The target is the stress response translation initiation inhibitor YciH, from Gammaproteobacteria.

Target sequence: MVRLHRETKGRGGKAVTLIRGLPLQGDELKSLAKALKQKCGVGGAVKDDAVEIQGDQRELLKAELEKRGFTVKIAGG

Starting antibody Fv, numbered sequentially along each chain: VH: EVQLVQSGAEVKKPGASVKVSCKASGYTFTKYYIYWVRQAPGQGLEWIGEIFPSIGLTNFNEKFKSRATLTVDTSTSTAYLELSSLRSEDTAVYYCARASRFAYWGQGTLVTVSS VL: DIQMTQSPSSLSASVGDRVTITCKASQNVGIFLAWFQQKPGKAPKGLIYSTSKLQSGVPSRFSGSGSGTDFTLTISSLQPEDFATYYCQQLFTNPYTFGQGTKVEIK

In silico complex, binder last:
Amino acid sequence: MVRLHRETKGRGGKAVTLIRGLPLQGDELKSLAKALKQKCGVGGAVKDDAVEIQGDQRELLKAELEKRGFTVKIAGG
Amino acid sequence: EVQLVQSGAEVKKPGASVKVSCKASGYTFTKYYIYWVRQAPGQGLEWIGEIFPSIGLTNFNEKFKSRATLTVDTSTSTAYLELSSLRSEDTAVYYCARASRFAYWGQGTLVTVSS
Amino acid sequence: DIQMTQSPSSLSASVGDRVTITCKASQNVGIFLAWFQQKPGKAPKGLIYSTSKLQSGVPSRFSGSGSGTDFTLTISSLQPEDFATYYCQQLFTNPYTFGQGTKVEIK
């Protein structure tokens, strides 16, 4: 289960979208993160077991990840 | 139930353009990518590109990027593929599909390009 | 572009046979591999996504396996309705390329 969270804390009020629960590690995770950043046209980072994408990208990222075969839930509001 | 219903067959001359429609029903149109695939007679499948309807974001196979246009009309839940500068090798059945695990495909639209 | 090569290009089999189709990617595509079935005059039908996950309504005789560059679709006991052409597709990177197809014919 992949989960998408919107978060603003510690970023001067600017939103990020956190992607958690990806069943990927190493190069596969980094490659997916690069593709997602390019699709959204923004920056981001890979931290531990999560991918961060700048902005509130939850709807686009849900569609993108589901296209790749993941089950995705938008968590929180 | 989810349905994708495409416009009817087209016959075109080389150099013309064609616009194929794909009307979606049974789901929230703006939440899923629509992608387009074609199949020339007796040939395999070729991915053309995709569109995310809520924001109009497109991605193309570079082979088609200069001649293909993908659009949507969210008020009618309809996606469109327009292919310009047609050649005989563009003769194919054109399919739309909802990209969420590809469970739903349109019935196909035959486009014939002949002199 | 990532090339997807299926083997065999065609095969003949009988009802009840175990059928195995392979798909090789020219580059690592992780788990982002789907399988489709297509009958003459019909749109493709999704069978498998994410290498091994069955689409809703697909019979359990279909299974997928593999990772990286080597993938397999297996039909454990071929049924009359399974005579069709099968395609793999990688969903890792643009363009999302298909294999050339494997035609499964009645023996």

All structures and binding outcomes here are computer predictions, not measurements.

Is a variant with VH S100→G and VL I31→F expected to keep, gain or lose binding? It is likely to gain, and becomes the parent sequence. In CDR-L1, I31 has no steady contact, whereas F31 lies against target L24 and F70, a hydrophobic patch suited to a ring. In CDR-H3, G100 only grazes the target, but neighbouring VH R101 adds a backbone hydrogen bond to target E66 and contact with F70. VL S50 loses its bond to the target R68 backbone. Neither edit is tested alone, so the credit cannot be divided.

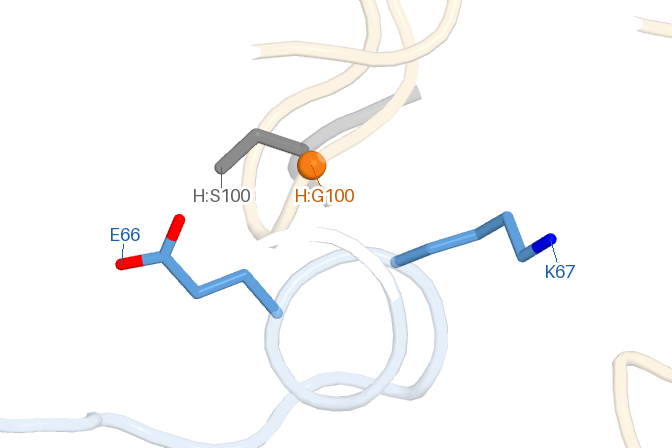
VH S100→G beside target E66 and K67, with the old side chain gray, the new one orange and target residues blue. Throughout, dashed lines are the polar contacts of just the one model drawn; the text goes by what most predictions agree on, which may be fewer bonds.

What happens to predicted binding with VH L57→W? It gets weaker, and leucine stays. This CDR-H2 position trades target L60 for K39, while VH N59 loses its own contact with K39. The bulky ring may be displacing its neighbour.

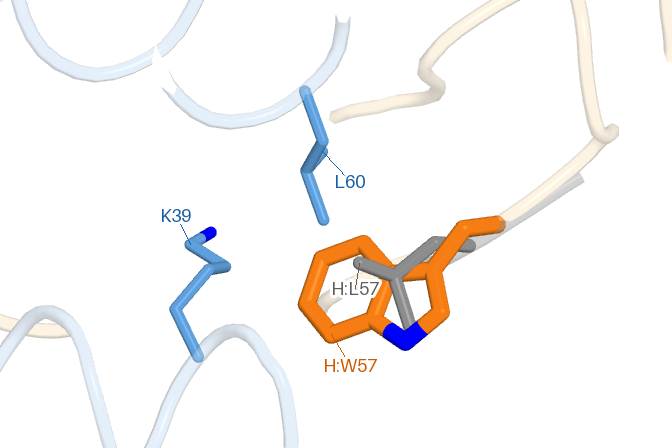
VH L57→W with target K39 and L60.

Is modelled binding gained or reduced with VL F92→L? Gained, and the edit joins the parent sequence. Either residue at this CDR-L3 position touches target S31 and hydrogen-bonds to R68 through its backbone. The differences lie nearby: VL F32 now reaches target L24, and VL Y96 bonds to target R68. The smaller side chain may let the surrounding loops settle closer.

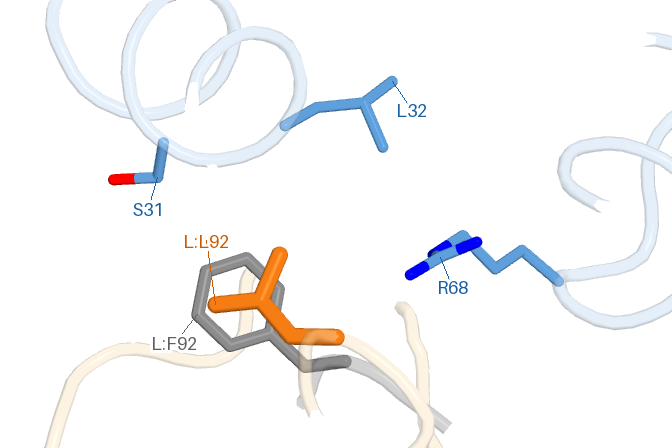
VL F92→L with target S31, L32 and R68.

Does VH R101→I make the antibody stick better in the model? No, binding worsens, so arginine stays. From CDR-H3, R101 lies along target G69 and F70, hydrogen-bonds to T71 and pairs backbones with E66. Isoleucine keeps only the G69 contact, probably because it is shorter and has no polar tip.

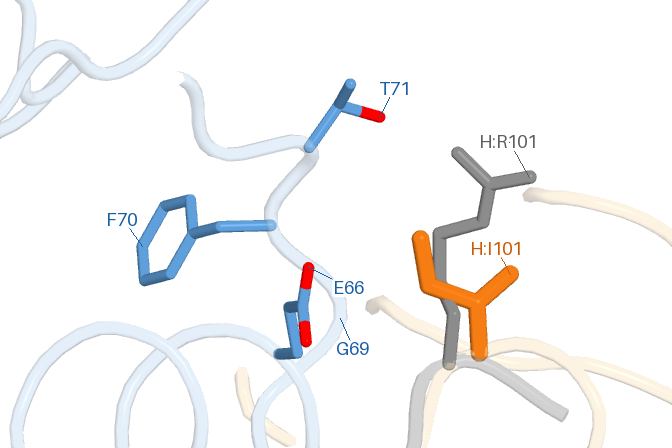
VH R101→I with target E66, G69, F70 and T71.

Is the VH F52→W variant predicted to bind less well than the parent sequence? Yes, far less well, and it is dropped. Both rings in this CDR-H2 position rest against target E59, L60 and A63, and the only contact lost is the hydrogen bond from VL Y96 to target K39. Tryptophan may be too large for this helix face, but the contacts do not explain so big a fall.

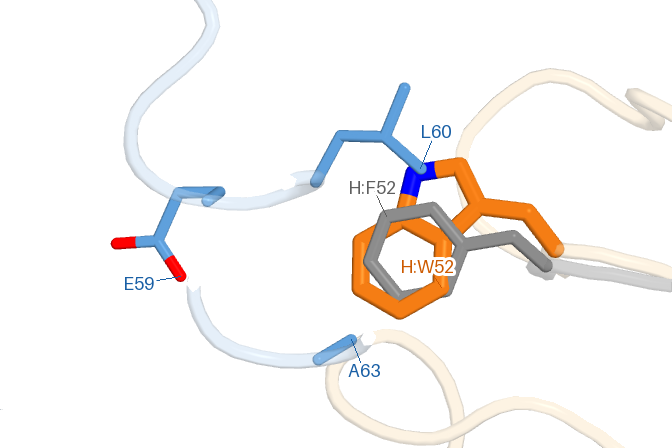
VH F52→W with target E59, L60 and A63.

Would adopting VL L91→I improve predicted binding? No, it is a lateral change and is not kept. Isoleucine adds contact with target R68, but the hydrogen bond from this CDR-L3 position to R68 uses the backbone, which either residue can supply.

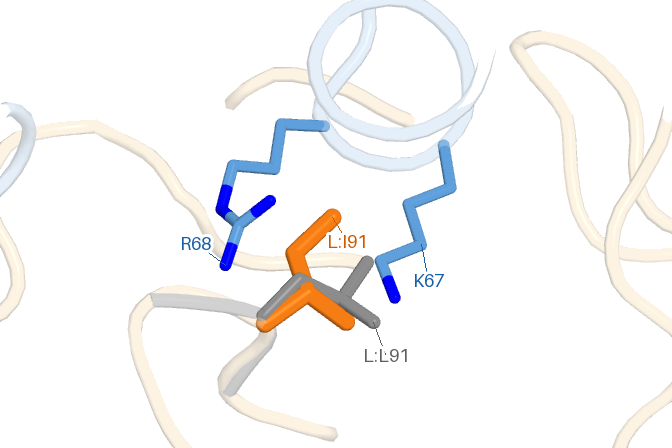
VL L91→I with target K67 and R68.

Should VH R101→P keep, gain or lose binding in the model? It is likely to lose, and the parent sequence stands. Proline only brushes target E66 and G69, giving up the F70 contact and the bonds to E66 and T71. It has no backbone NH to donate and, like isoleuc­ine, lacks the reach and polarity that this site seems to need.

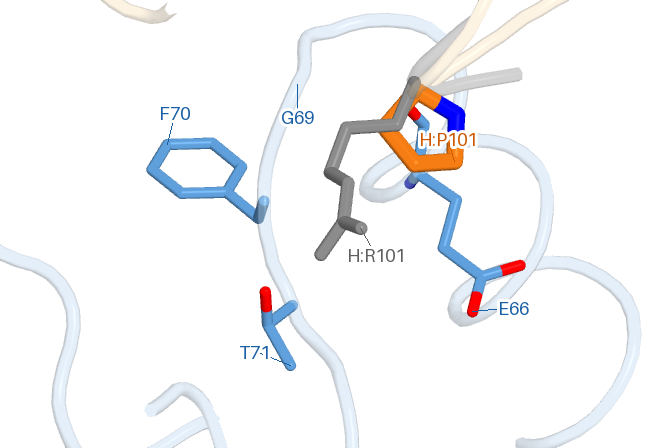
VH R101→P with target E66, G69, F70 and T71.

What becomes of computed binding if this round combines VH E50→D and VL S50→D? It gets much weaker, and both edits are discarded. In the parent sequence, VH E50 in CDR-H2 forms salt bridges with target K39 and K67, while VL S50 in CDR-L2 bonds to the target R68 backbone. The variant cannot be placed reliably on the target, so its contacts are unknown. A shorter acid may miss the lysines, or a negative charge may sit badly near backbone carbonyls; either edit or both could be responsible.

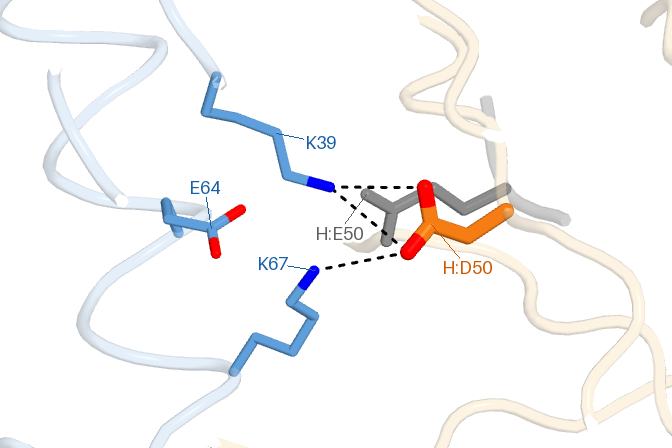
VH E50→D with target K39, E64 and K67.

Does VH L57→K raise or lower predicted binding? It raises it, and lysine enters the parent sequence. The contact with target L60 gives way to a hydrogen bond with the K39 backbone, and VL N28 gains a bond to target E28. Tryptophan also leaves L60, so the difference probably lies in what replaces that contact: a slender, flexible donor appears to suit this spot better than a large ring.

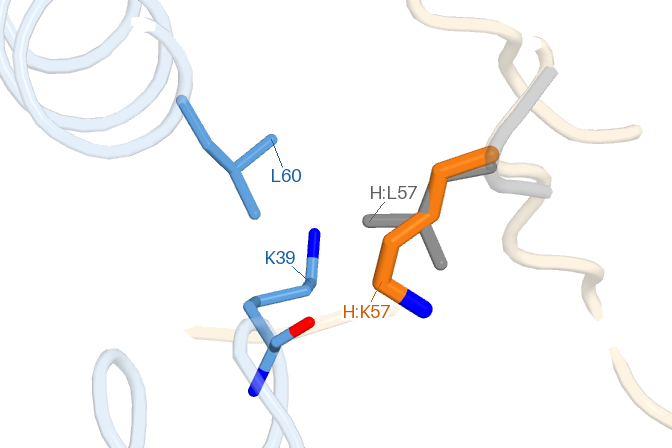
VH L57→K with target K39 and L60.

Are VH R101→I and VL F32→Y together expected to tighten binding? No, they make it far worse, and neither is kept. VH I101 again holds only target G69. In CDR-L1, Y32 retains target R68 and F70 but loses L24 and L32. VL N28, F31 and L92 also let go of target E28, P23 and S31, respectively. New contacts from VH Y35 to target K67 and from VL Y96 to target E64 evidently do not compensate.

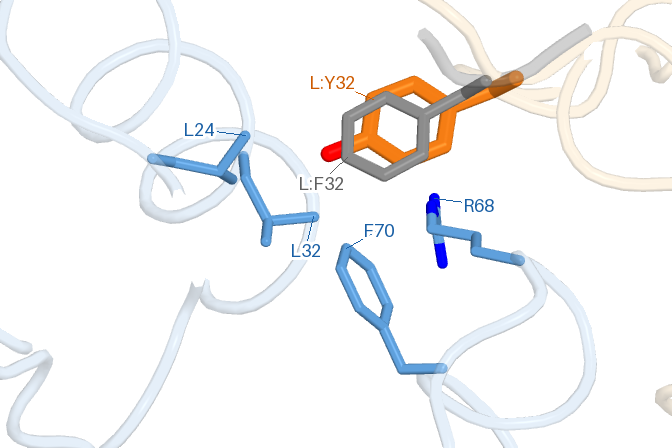
VL F32→Y with target L24, L32, R68 and F70.

Does the VH S54→F variant bind less well in the model? No, about as well, and the parent sequence is unchanged. In CDR-H2, serine scarcely reaches target E59, while phenylalanine leans against it. A hydrophobic ring probably has little to gain from a charged partner.

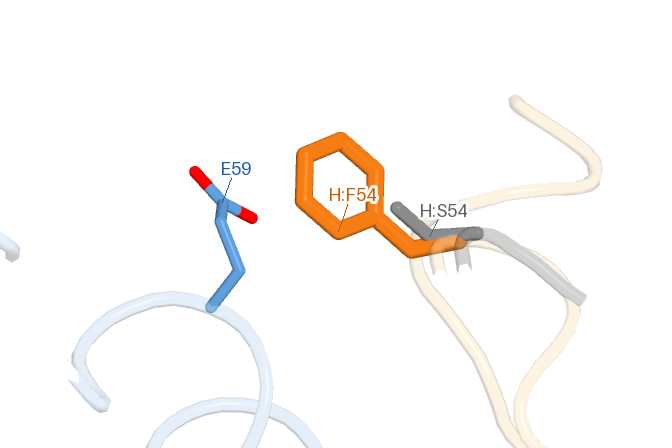
VH S54→F with target E59.

Would VL F32→Y alone be a predicted improvement? No, it is a setback, so phenylalanine remains. Target L24 and L32 are again lost, along with the same VL N28, F31 and L92 contacts, so this edit is enough to cause those losses. The added hydroxyl probably fits poorly among the leucines and shifts the neighbouring residues.

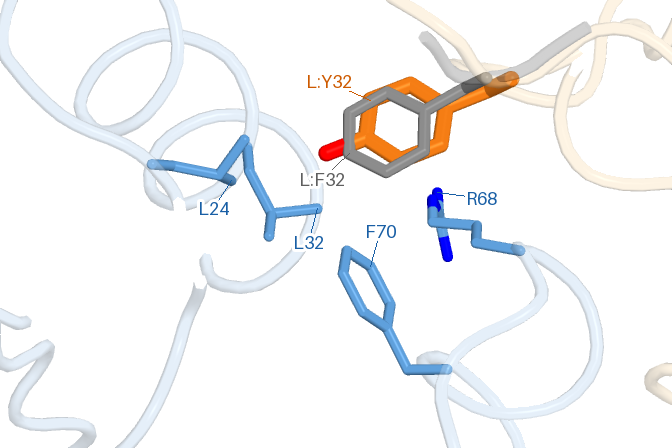
VL F32→Y with target L24, L32, R68 and F70.

Is VL T93→S expected to keep, gain or lose binding? It is likely to keep it, and is not carried forward. Threonine in CDR-L3 only skims target A35 and Q38, and serine skims A35, so the missing methyl group seems to matter little.

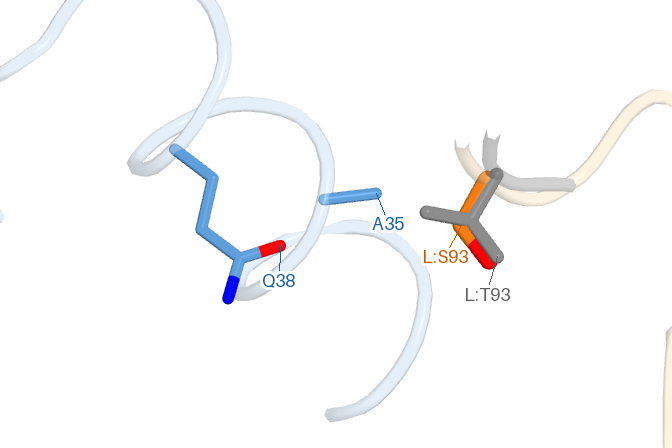
VL T93→S with target A35 and Q38.

How does predicted binding respond to VL Y96→D? It is roughly unchanged, and tyrosine stays. From CDR-L3, Y96 hydrogen-bonds to target K39, K67 and R68 and rests against K67; aspartate instead forms a salt bridge with K67. VL N94 gains contact with target K39, while VH Y33, VL N28 and VL F31 lose target K67, E28 and P23, respectively. The charge pair may offset these losses.

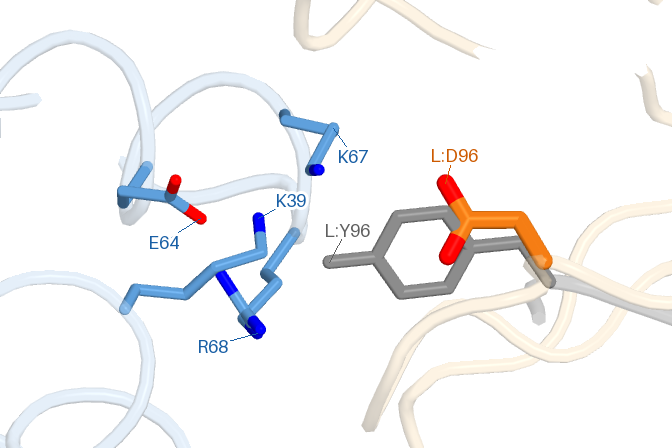
VL Y96→D with target K39, E64, K67 and R68.

Is computed binding gained or reduced with VH K31→R? Neither, so lysine is retained. In CDR-H1, lysine only grazes target A63 and E66, and arginine only A63. The edit preserves the charge at a position that appears peripheral.

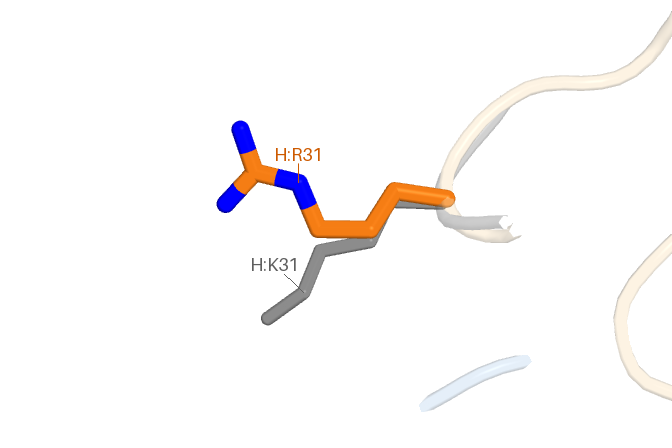
VH K31→R, with no target residue close enough to be drawn.

Does VH S54→K help the antibody hold the target in the model? No, binding stays roughly where it is, and the edit is not adopted. Lysine turns serine's faint touch on target E59 into firmer contact and a salt bridge. As with phenylalanine, the extra contact brings no clear benefit, perhaps because water competes for E59 at the interface edge.

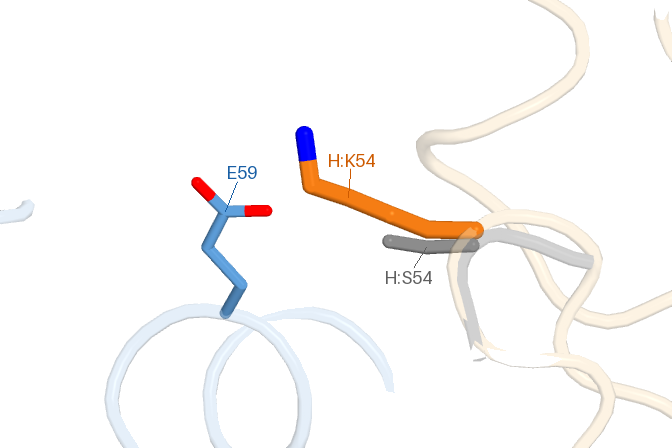
VH S54→K with target E59.

The best design carries VH S100→G and L57→K with VL I31→F and F92→L. It is predicted to bind far better than the starting design, with a confidently modelled interface.

Final sequence: VH: EVQLVQSGAEVKKPGASVKVSCKASGYTFTKYYIYWVRQAPGQGLEWIGEIFPSIGKTNFNEKFKSRATLTVDTSTSTAYLELSSLRSEDTAVYYCARAGRFAYWGQGTLVTVSS VL: DIQMTQSPSSLSASVGDRVTITCKASQNVGFFLAWFQQKPGKAPKGLIYSTSKLQSGVPSRFSGSGSGTDFTLTISSLQPEDFATYYCQQLLTNPYTFGQGTKVEIK

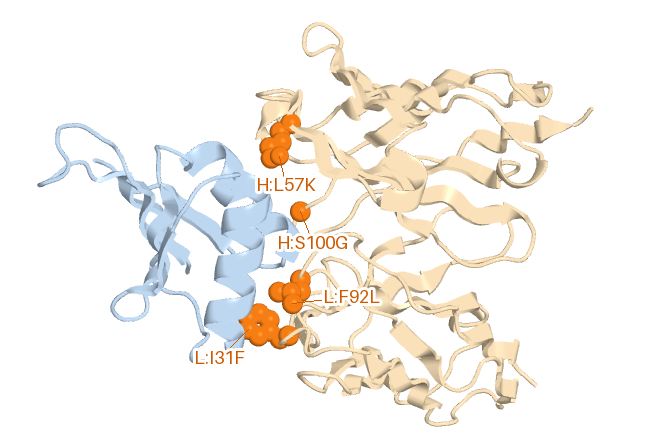
The final complex, with the target pale blue, the antibody pale orange and side chains that differ from the start as orange spheres.

Against this target, the predictions favor hydrophobic rings at VL F31 and F32, covering target P23, L24, L32 and F70, with leucine rather than phenylalanine at VL 92. VH Y33 and F52 cover the helix face around target L60 and A63. Target K39 and K67 are met by the acid VH E50 and by VL Y96, where aspartate does about as well. Long, polar side chains are favored at VH R101, reaching target T71, and VH K57, reaching the target K39 backbone. VL S50 and the backbones of VL L91 and L92 hydrogen-bond to target R68.

The predictions disfavor tryptophan at VH 52 or 57, isoleucine or proline at VH 101, tyrosine at VL 32, and aspartates placed together at VH 50 and VL 50. The edits tried at VH 31, VH 54, VL 91 and VL 93 make little predicted difference, even when they add contacts.